Student: The target is 5-hydroxyisourate hydrolase from Lipomycetaceae.

Target sequence: MASKHPITCHVLNTVTGRPVPGLRCTLSKQSDDSAGPQFTAFASAETNTDGRIVSWNLGFSNYQASPASIEDFNEEARVGEDGYQDSHDTVYCVRFEAIEEFFEGDTFFPYIEIVFKIPAGKYGKEHFHIPLLLSKYSYSTYRGS

Starting minibinder: SNLTEAQKAEVREQIKITKIQIQFLREYAKYAKNKGDKAQYEEDRRQLILAFVRLRALREALQ

Predicted starting complex, target first:
Amino acid sequence: MASKHPITCHVLNTVTGRPVPGLRCTLSKQSDDSAGPQFTAFASAETNTDGRIVSWNLGFSNYQASPASIEDFNEEARVGEDGYQDSHDTVYCVRFEAIEEFFEGDTFFPYIEIVFKIPAGKYGKEHFHIPLLLSKYSYSTYRGS
Amino acid sequence: SNLTEAQKAEVREQIKITKIQIQFLREYAKYAKNKGDKAQYEEDRRQLILAFVRLRALREALQ
């Protein structure tokens, strides 16, 4: 059972048939309130040598808290049992940055954003893979596996 | 608080971001638990604790 995050990406250069490594990506969440379709960036990643994002950086790698503070939140950090469900659909956006830089200006795309939805009840149960089949003047995506 | 209005707005934005991260980490941890990936589950819990610590510190900065 591979250690995968629930949201993963794979970027394949369909002009060359090769993966796209080192591509910076930003993960954003759509607001739940009435402010329209605003997205708030909350995580980042770069594609690895296989052109994949298998985990997201939330910025906690270098943080240290006192033992007392860690103890204060032990109960709040307890994760619910199987069958815990989010009551709302959640809309995310993955932004693949600097596509224009990758193709050295010879592309239709300065960057690419893919908006997708995780339906209520699917959190914690399913893996959501977002492939980007990328060329200079077109791209495709689909819900992968 | 000794923060300017611009600084307070930035703290409020970081609170919003941190709340989103907490929700995300709960789902990551749930997924890891459901798949029996104990190492990933414990890492997700570590980050959840840090996110709650950060959230408390941000809220205190607004006081």

Tutor: All structures and binding changes here are computed predictions, not observations.

Student: Suppose someone swaps E27L and Y31Q into the binder. Would that be an upgrade?

Tutor: No, a predicted downgrade. Leu27 avoids Glu27's like-charge encounter with target Asp86, but Gln31 only grazes the target, where Tyr31 lay against Pro6 and Gly124 through His127. The binder also shifts. The starting design remains the template, our best so far.

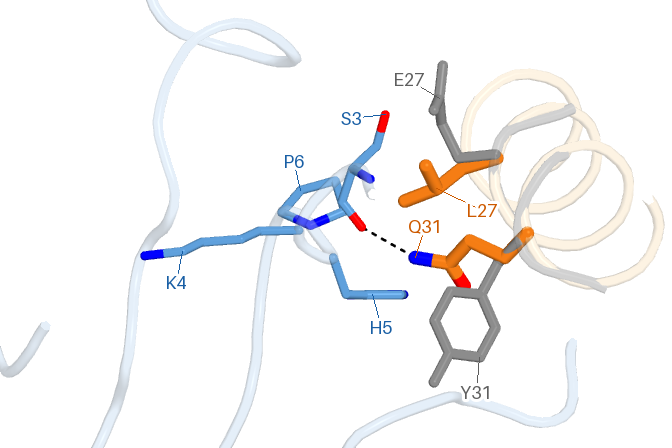
Y31Q and E27L near target Ser3 to Pro6, with the old binder overlaid on the new pose (old side chains gray, new orange, target blue). Each close-up shows one of several predicted models, with close polar atoms joined by dashes; the text goes by what most predictions agree on, which may be fewer bonds.

Student: Could V11T, E27Y and I49V boost affinity?

Tutor: Yes, predicted binding rises. Tyr27 nestles against target Pro6, Ile7, Ile118, Tyr123 and Gly124 and hydrogen-bonds to Glu126's backbone. Replacing a repelled charge with nonpolar contact plausibly helps, though Val49 also adds target Ala65 and Ser69. Position 11 has no steady contact either way. This mutant becomes the template.

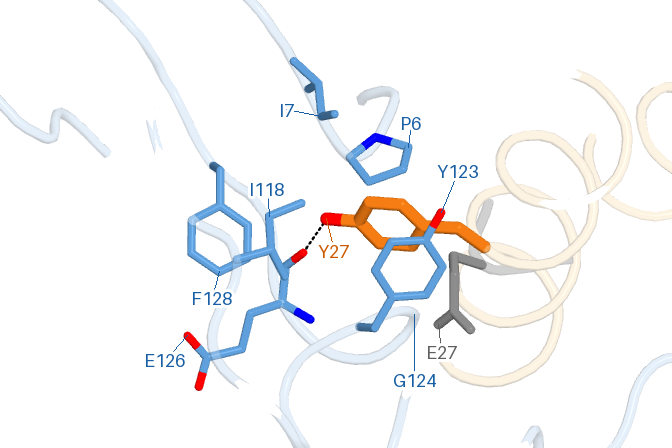
E27Y among target Pro6, Ile7, Ile118, Tyr123 and Glu126.

Student: Tell me if Q21N with D37Q compromises binding.

Tutor: Yes, severely, in the model. Gln21 hydrogen-bonds to the backbone of target Phe42 and Leu58; asparagine, one carbon shorter, loses both bonds, presumably for lack of reach. Gln37 keeps only the backbone bond Asp37 made to target Ser3.

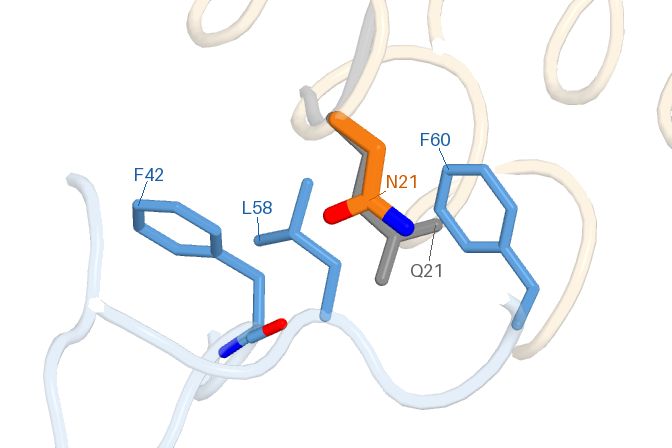
Q21N beside target Phe42, Leu58 and Phe60.

Student: Should Q21I, Y28W and L50M go into affinity maturation?

Tutor: No; they seem to undermine predicted binding badly. Ile21's nonpolar side chain cannot make glutamine's hydrogen bonds. Trp28 reaches target Trp56 but loses Tyr28's bond to the target's Ile7 backbone. Met50 keeps leucine's partners, while the binder shifts.

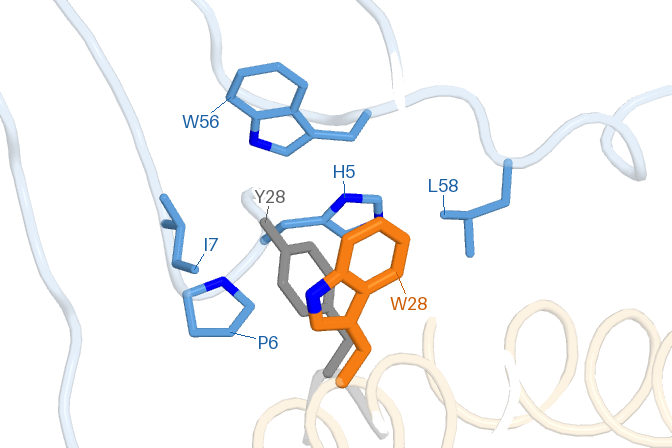
Y28W near target His5, Pro6, Ile7 and Trp56.

Student: Would swapping in F24L, Y27F and R54W be an upgrade?

Tutor: No, a large predicted downgrade. Phe24 sits among target Leu27, Phe42, Trp56, Leu58 and Tyr92; leucine reaches only Phe42, probably underfilling that hydrophobic pocket. However, binder Phe27 also loses the bond to target Glu126, and Trp54 trades target Phe60 for Tyr63.

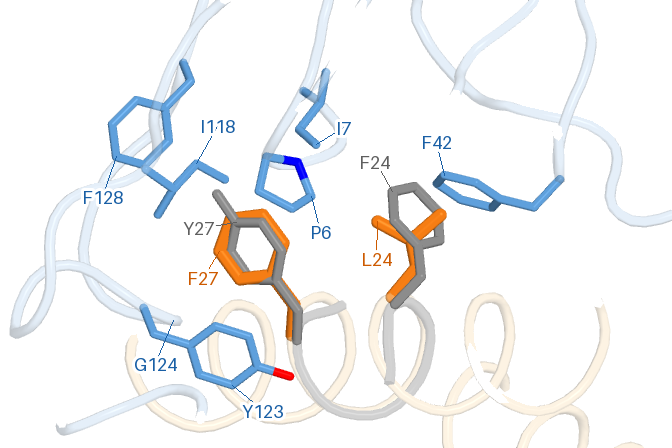
Y27F and F24L near target Pro6, Ile7, Phe42 and Tyr123.

Student: Could F24Y, Y31F and F52W boost binding?

Tutor: No, they are expected to reduce it. Tyr24 gains a hydrogen bond to target His5 but leaves Trp56 and Tyr92. Phe31 keeps its packing without the backbone bond to target Gly124, and Trp52 loses target Glu76. No single substitution can be blamed.

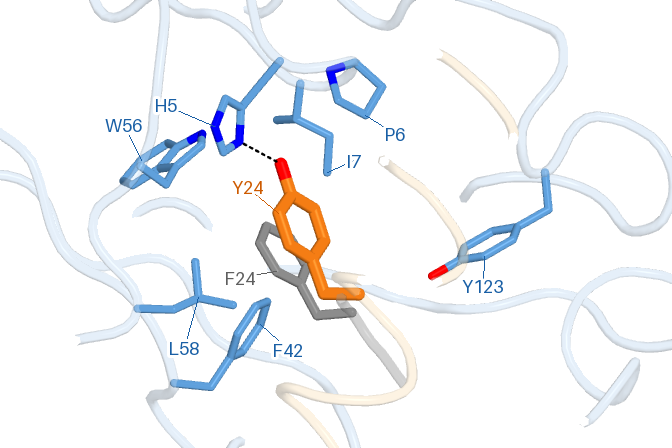
F24Y among target His5, Ile7, Phe42, Trp56 and Leu58.

Student: Tell me if Y27R, Y28W and D37N compromise binding.

Tutor: No, predicted binding is about intact. Arg27 forms a salt bridge with target Asp86 and hydrogen bonds to Thr90 and Tyr92, perhaps offsetting the lost ring. Trp28 exchanges target Ile7 for Trp56, and Asn37 merely brushes target Ser3. The template stays.

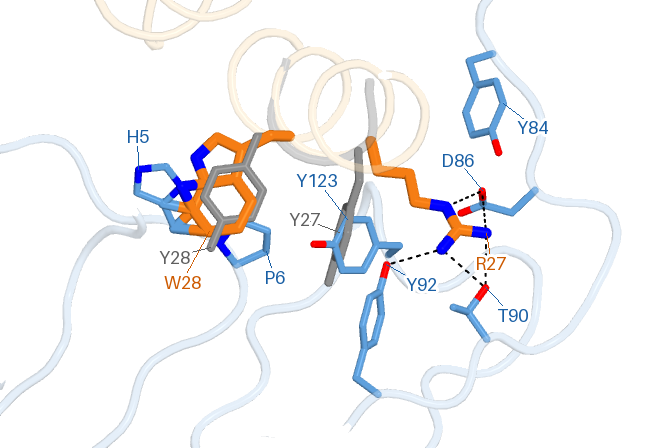
Y27R and Y28W near target His5, Pro6, Asp86, Thr90 and Tyr92.

Student: Should Q21V, Q23Y and R26E go forward?

Tutor: No; modelled binding falls sharply. Val21 forfeits glutamine's backbone bonds, and Glu26 loses Arg26's bond to target Glu76's backbone. Tyr23 leaves target Lys29 and bonds to Gly124 as the binder shifts. Losing hydrogen-bond donors at 21 and 26 may be the cost.

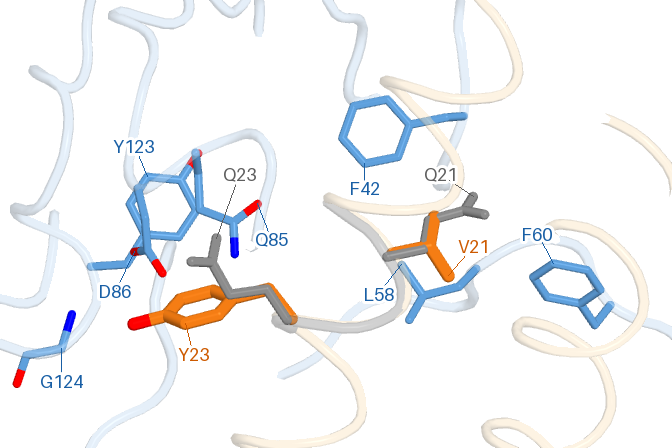
Q23Y and Q21V near target Leu58, Phe60, Gln85 and Tyr123, with the old binder overlaid on the new pose.

Student: Suppose we swap in I20L, D37E and F52W. An upgrade?

Tutor: No, a steep predicted downgrade. Leu20 still meets target Lys29, Thr40 and Phe42, and Trp52 keeps target Phe73 and Glu76. Glu37 loses the bonds to target Ser3, and Tyr27 its bond to target Glu126, but the contacts hardly explain so large a drop.

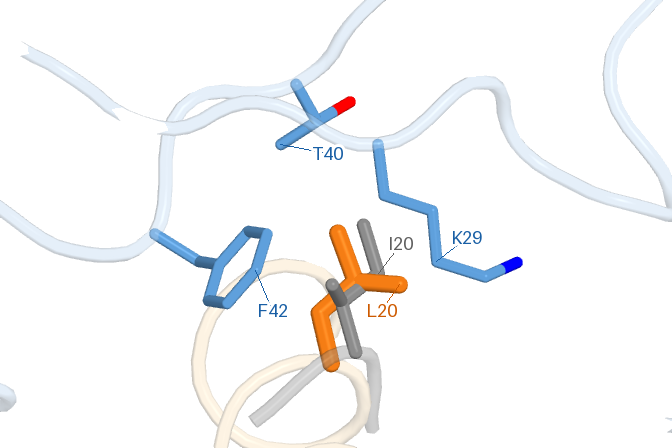
I20L against target Lys29, Thr40 and Phe42.

Student: Could K16T and R45M raise affinity?

Tutor: No, the model lowers it. Lys16 hydrogen-bonds to target Thr40, and Arg45 to target Asn74 and Ala77. In the shifted mutant, Thr16 instead touches target Lys29 and Tyr84, and Met45 finds no steady partner. Those long polar side chains may help position both helices.

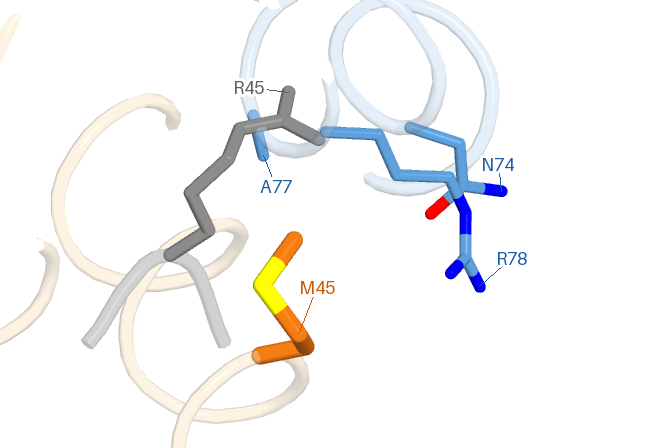
R45M near target Asn74, Ala77 and Arg78.

Student: Tell me if Q21E, Y27E and A51V compromise binding.

Tutor: Yes, the predicted loss is large. Glu21 lacks glutamine's amide donor and loses both original bonds, bonding to target Gly59 instead. Glu27 abandons the target's nonpolar Pro6, Ile7 and Ile118, while Val51 stays on target Phe60.

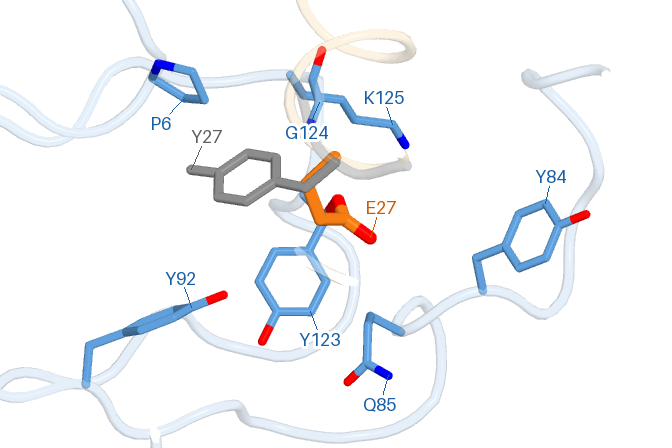
Y27E near target Pro6, Gln85, Tyr123 and Gly124.

Student: Do R26G, Q40M and R54M belong in affinity maturation?

Tutor: They are optional; predicted binding seems unaffected. Gly26 loses the bond to target Glu76 and Met54 leaves target Phe60, while Met40 adds target Pro6 to His5. Either both arginines are dispensable or new contacts, including Tyr41's bond to target Glu81, compensate. The template is unchanged.

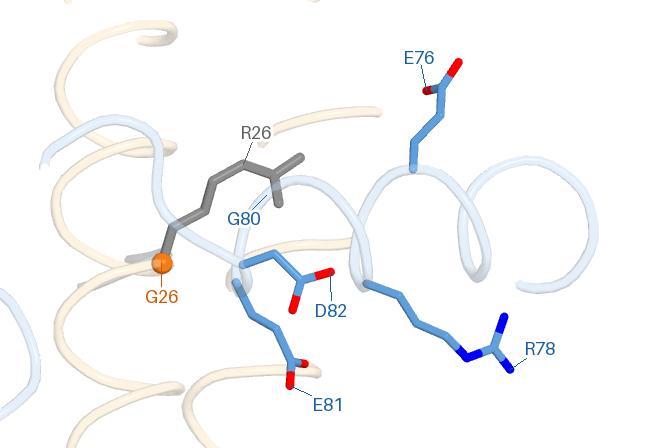
R26G near target Glu76, Gly80 and Glu81.

Student: Would Y27K with A29I be an upgrade?

Tutor: No, more of a wash in the model, so the template stands. Like arginine, Lys27 exchanges nonpolar packing for a salt bridge with target Asp86 and a bond to Thr90. Position 29 moves from target Val79 to Glu81.

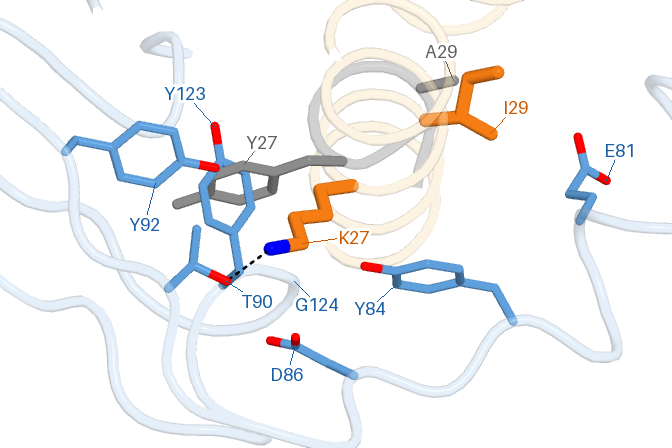
Y27K and A29I near target Glu81, Asp86, Thr90 and Tyr123.

Student: Could Y27I and A51D boost binding?

Tutor: No, they are predicted to reduce it greatly. Ile27 retains only target Pro6 and Tyr123. Asp51 puts a charge against target Phe60, where alanine sat, probably paying to shed its water. Either could drive the loss.

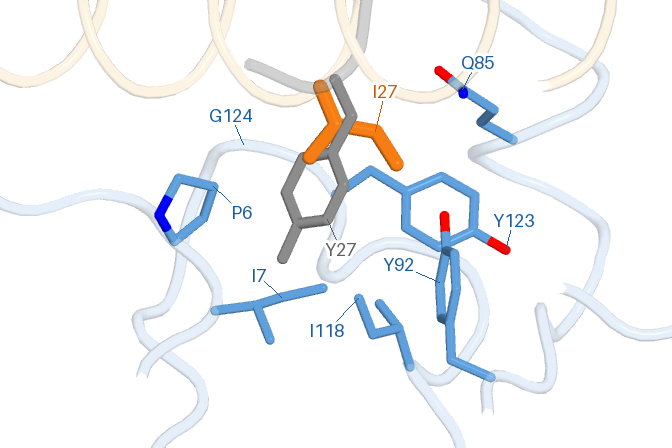
Y27I among target Pro6, Ile7, Ile118 and Tyr123.

Student: Tell me if I17L, Q21Y and Y31H compromise binding.

Tutor: Yes, heavily, by prediction. The model cannot place this mutant reliably, so its contacts are unknown. The replaced residues had engaged target Phe42, Leu58 and the Gly124 loop.

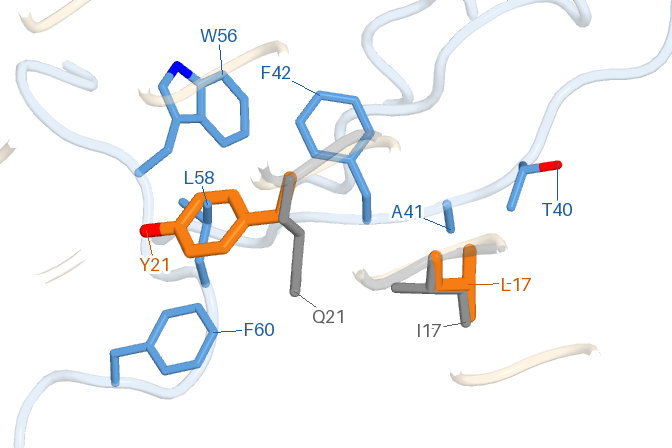
Q21Y and I17L near target Phe42, Leu58 and Phe60, with the mutant overlaid on the template's pose.

Student: Should E13M, L48F and V53R be carried forward?

Tutor: No; computed binding suffers greatly. Phe48 loses Leu48's contact with target Ala77, and Arg53 leaves target Phe73 to bond with Ser69. Position 13 only skims target Thr40 either way, so I suspect the second helix's lost hydrophobic packing.

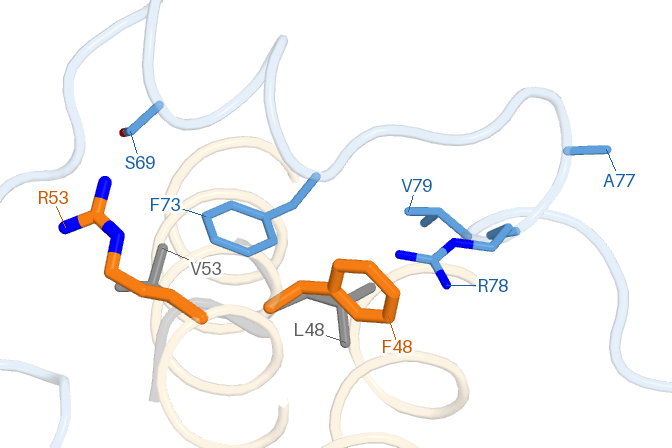
V53R and L48F near target Ser69, Phe73 and Ala77.

Student: Suppose someone introduces L25W, Y27D and Y28K. Is that an upgrade?

Tutor: No, a major predicted downgrade. Short, charged Asp27 keeps only target Tyr123, and Lys28 loses the bond to target Ile7. Despite its bulk, Trp25 touches just target Leu58, as leucine did.

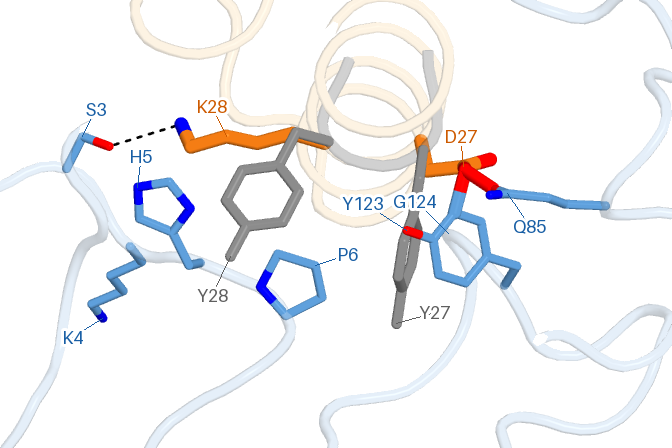
Y27D and Y28K near target His5, Pro6 and Tyr123.

Student: Could I17E and Y28F improve affinity?

Tutor: No, expected affinity falls. Glu17 sets a charge against target Phe42, where isoleucine offered a nonpolar surface. Phe28 gains target Trp56 but, lacking a hydroxyl, loses the Ile7 bond. That bond also vanishes in the neutral mutant containing Y28W, which makes Glu17 the likelier cause.

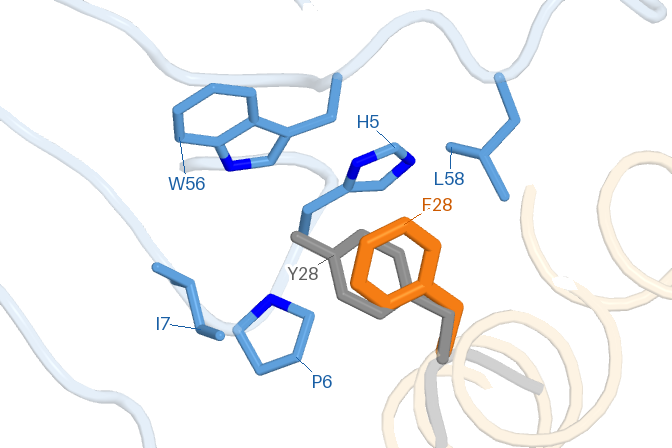
Y28F near target His5, Pro6, Ile7 and Trp56.

Student: Tell me if Q23E with Y27M compromises binding.

Tutor: It doesn't; it strengthens predicted binding. Glu23 turns Gln23's contact with target Lys29 into a salt bridge, despite nearby target Asp32. Met27 has fewer partners than tyrosine but retains target Ile7, Tyr123 and Gly124. The charge pair may supply the gain, though neither substitution appears alone. This mutant becomes the template.

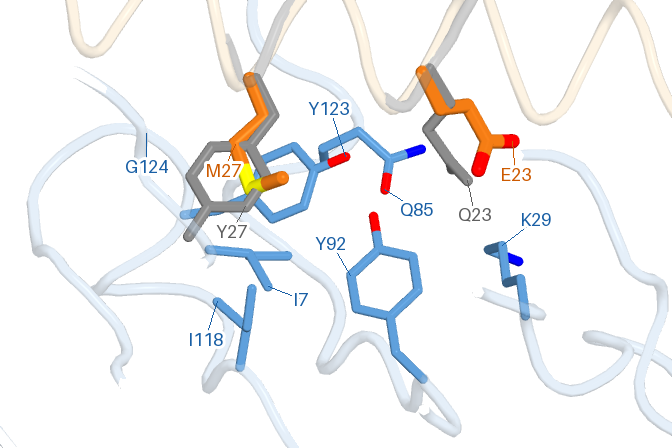
Y27M and Q23E near target Ile7, Lys29, Gln85 and Tyr123.

Student: Which design is best overall?

Tutor: That one, carrying V11T, Q23E, E27M and I49V relative to the start. It is predicted to bind better than the starting design, with a confidently modelled interface.

Final sequence: SNLTEAQKAETREQIKITKIQIEFLRMYAKYAKNKGDKAQYEEDRRQLVLAFVRLRALREALQ

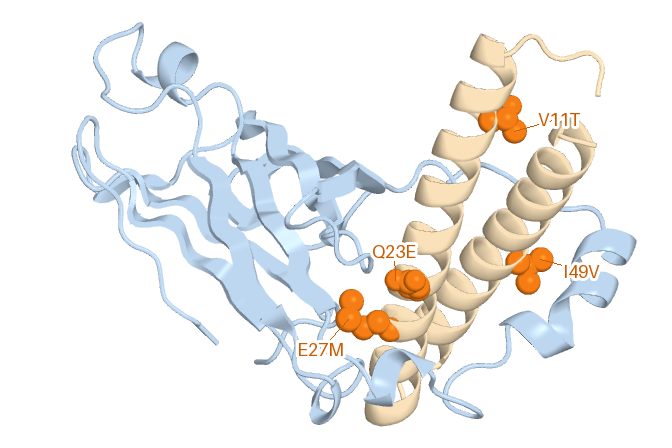
The final complex, with the target pale blue, the binder pale orange and side chains differing from the start as orange spheres.

Student: So what does this target want from a binder?

Tutor: Since the substitutions come in groups, each position's role is an inference. On the first helix, the predictions favor Gln21 bonding to the backbone of target Phe42 and Leu58; every mutant replacing it fares far worse. Around it they favor nonpolar Ile17 and Ile20, Phe24 in the hydrophobic pocket, and Tyr31 along the target's Gly124 loop.

Binder position 27 is more accommodating. Methionine or tyrosine suits the patch around target Ile7 and Tyr123, while arginine or lysine can pair with Asp86. Binder Glu23 complements target Lys29.

On the second helix, the predictions favor modest nonpolar side chains at 48, 49, 51 and 53, facing target Ala77, Ile70, Phe60 and Phe73 respectively. They also favor keeping binder Lys16 and Arg45 for hydrogen bonding. They disfavor acids at 17, 27 or 51, a smaller side chain at 24, and extra bulk or charge at 48 and 53.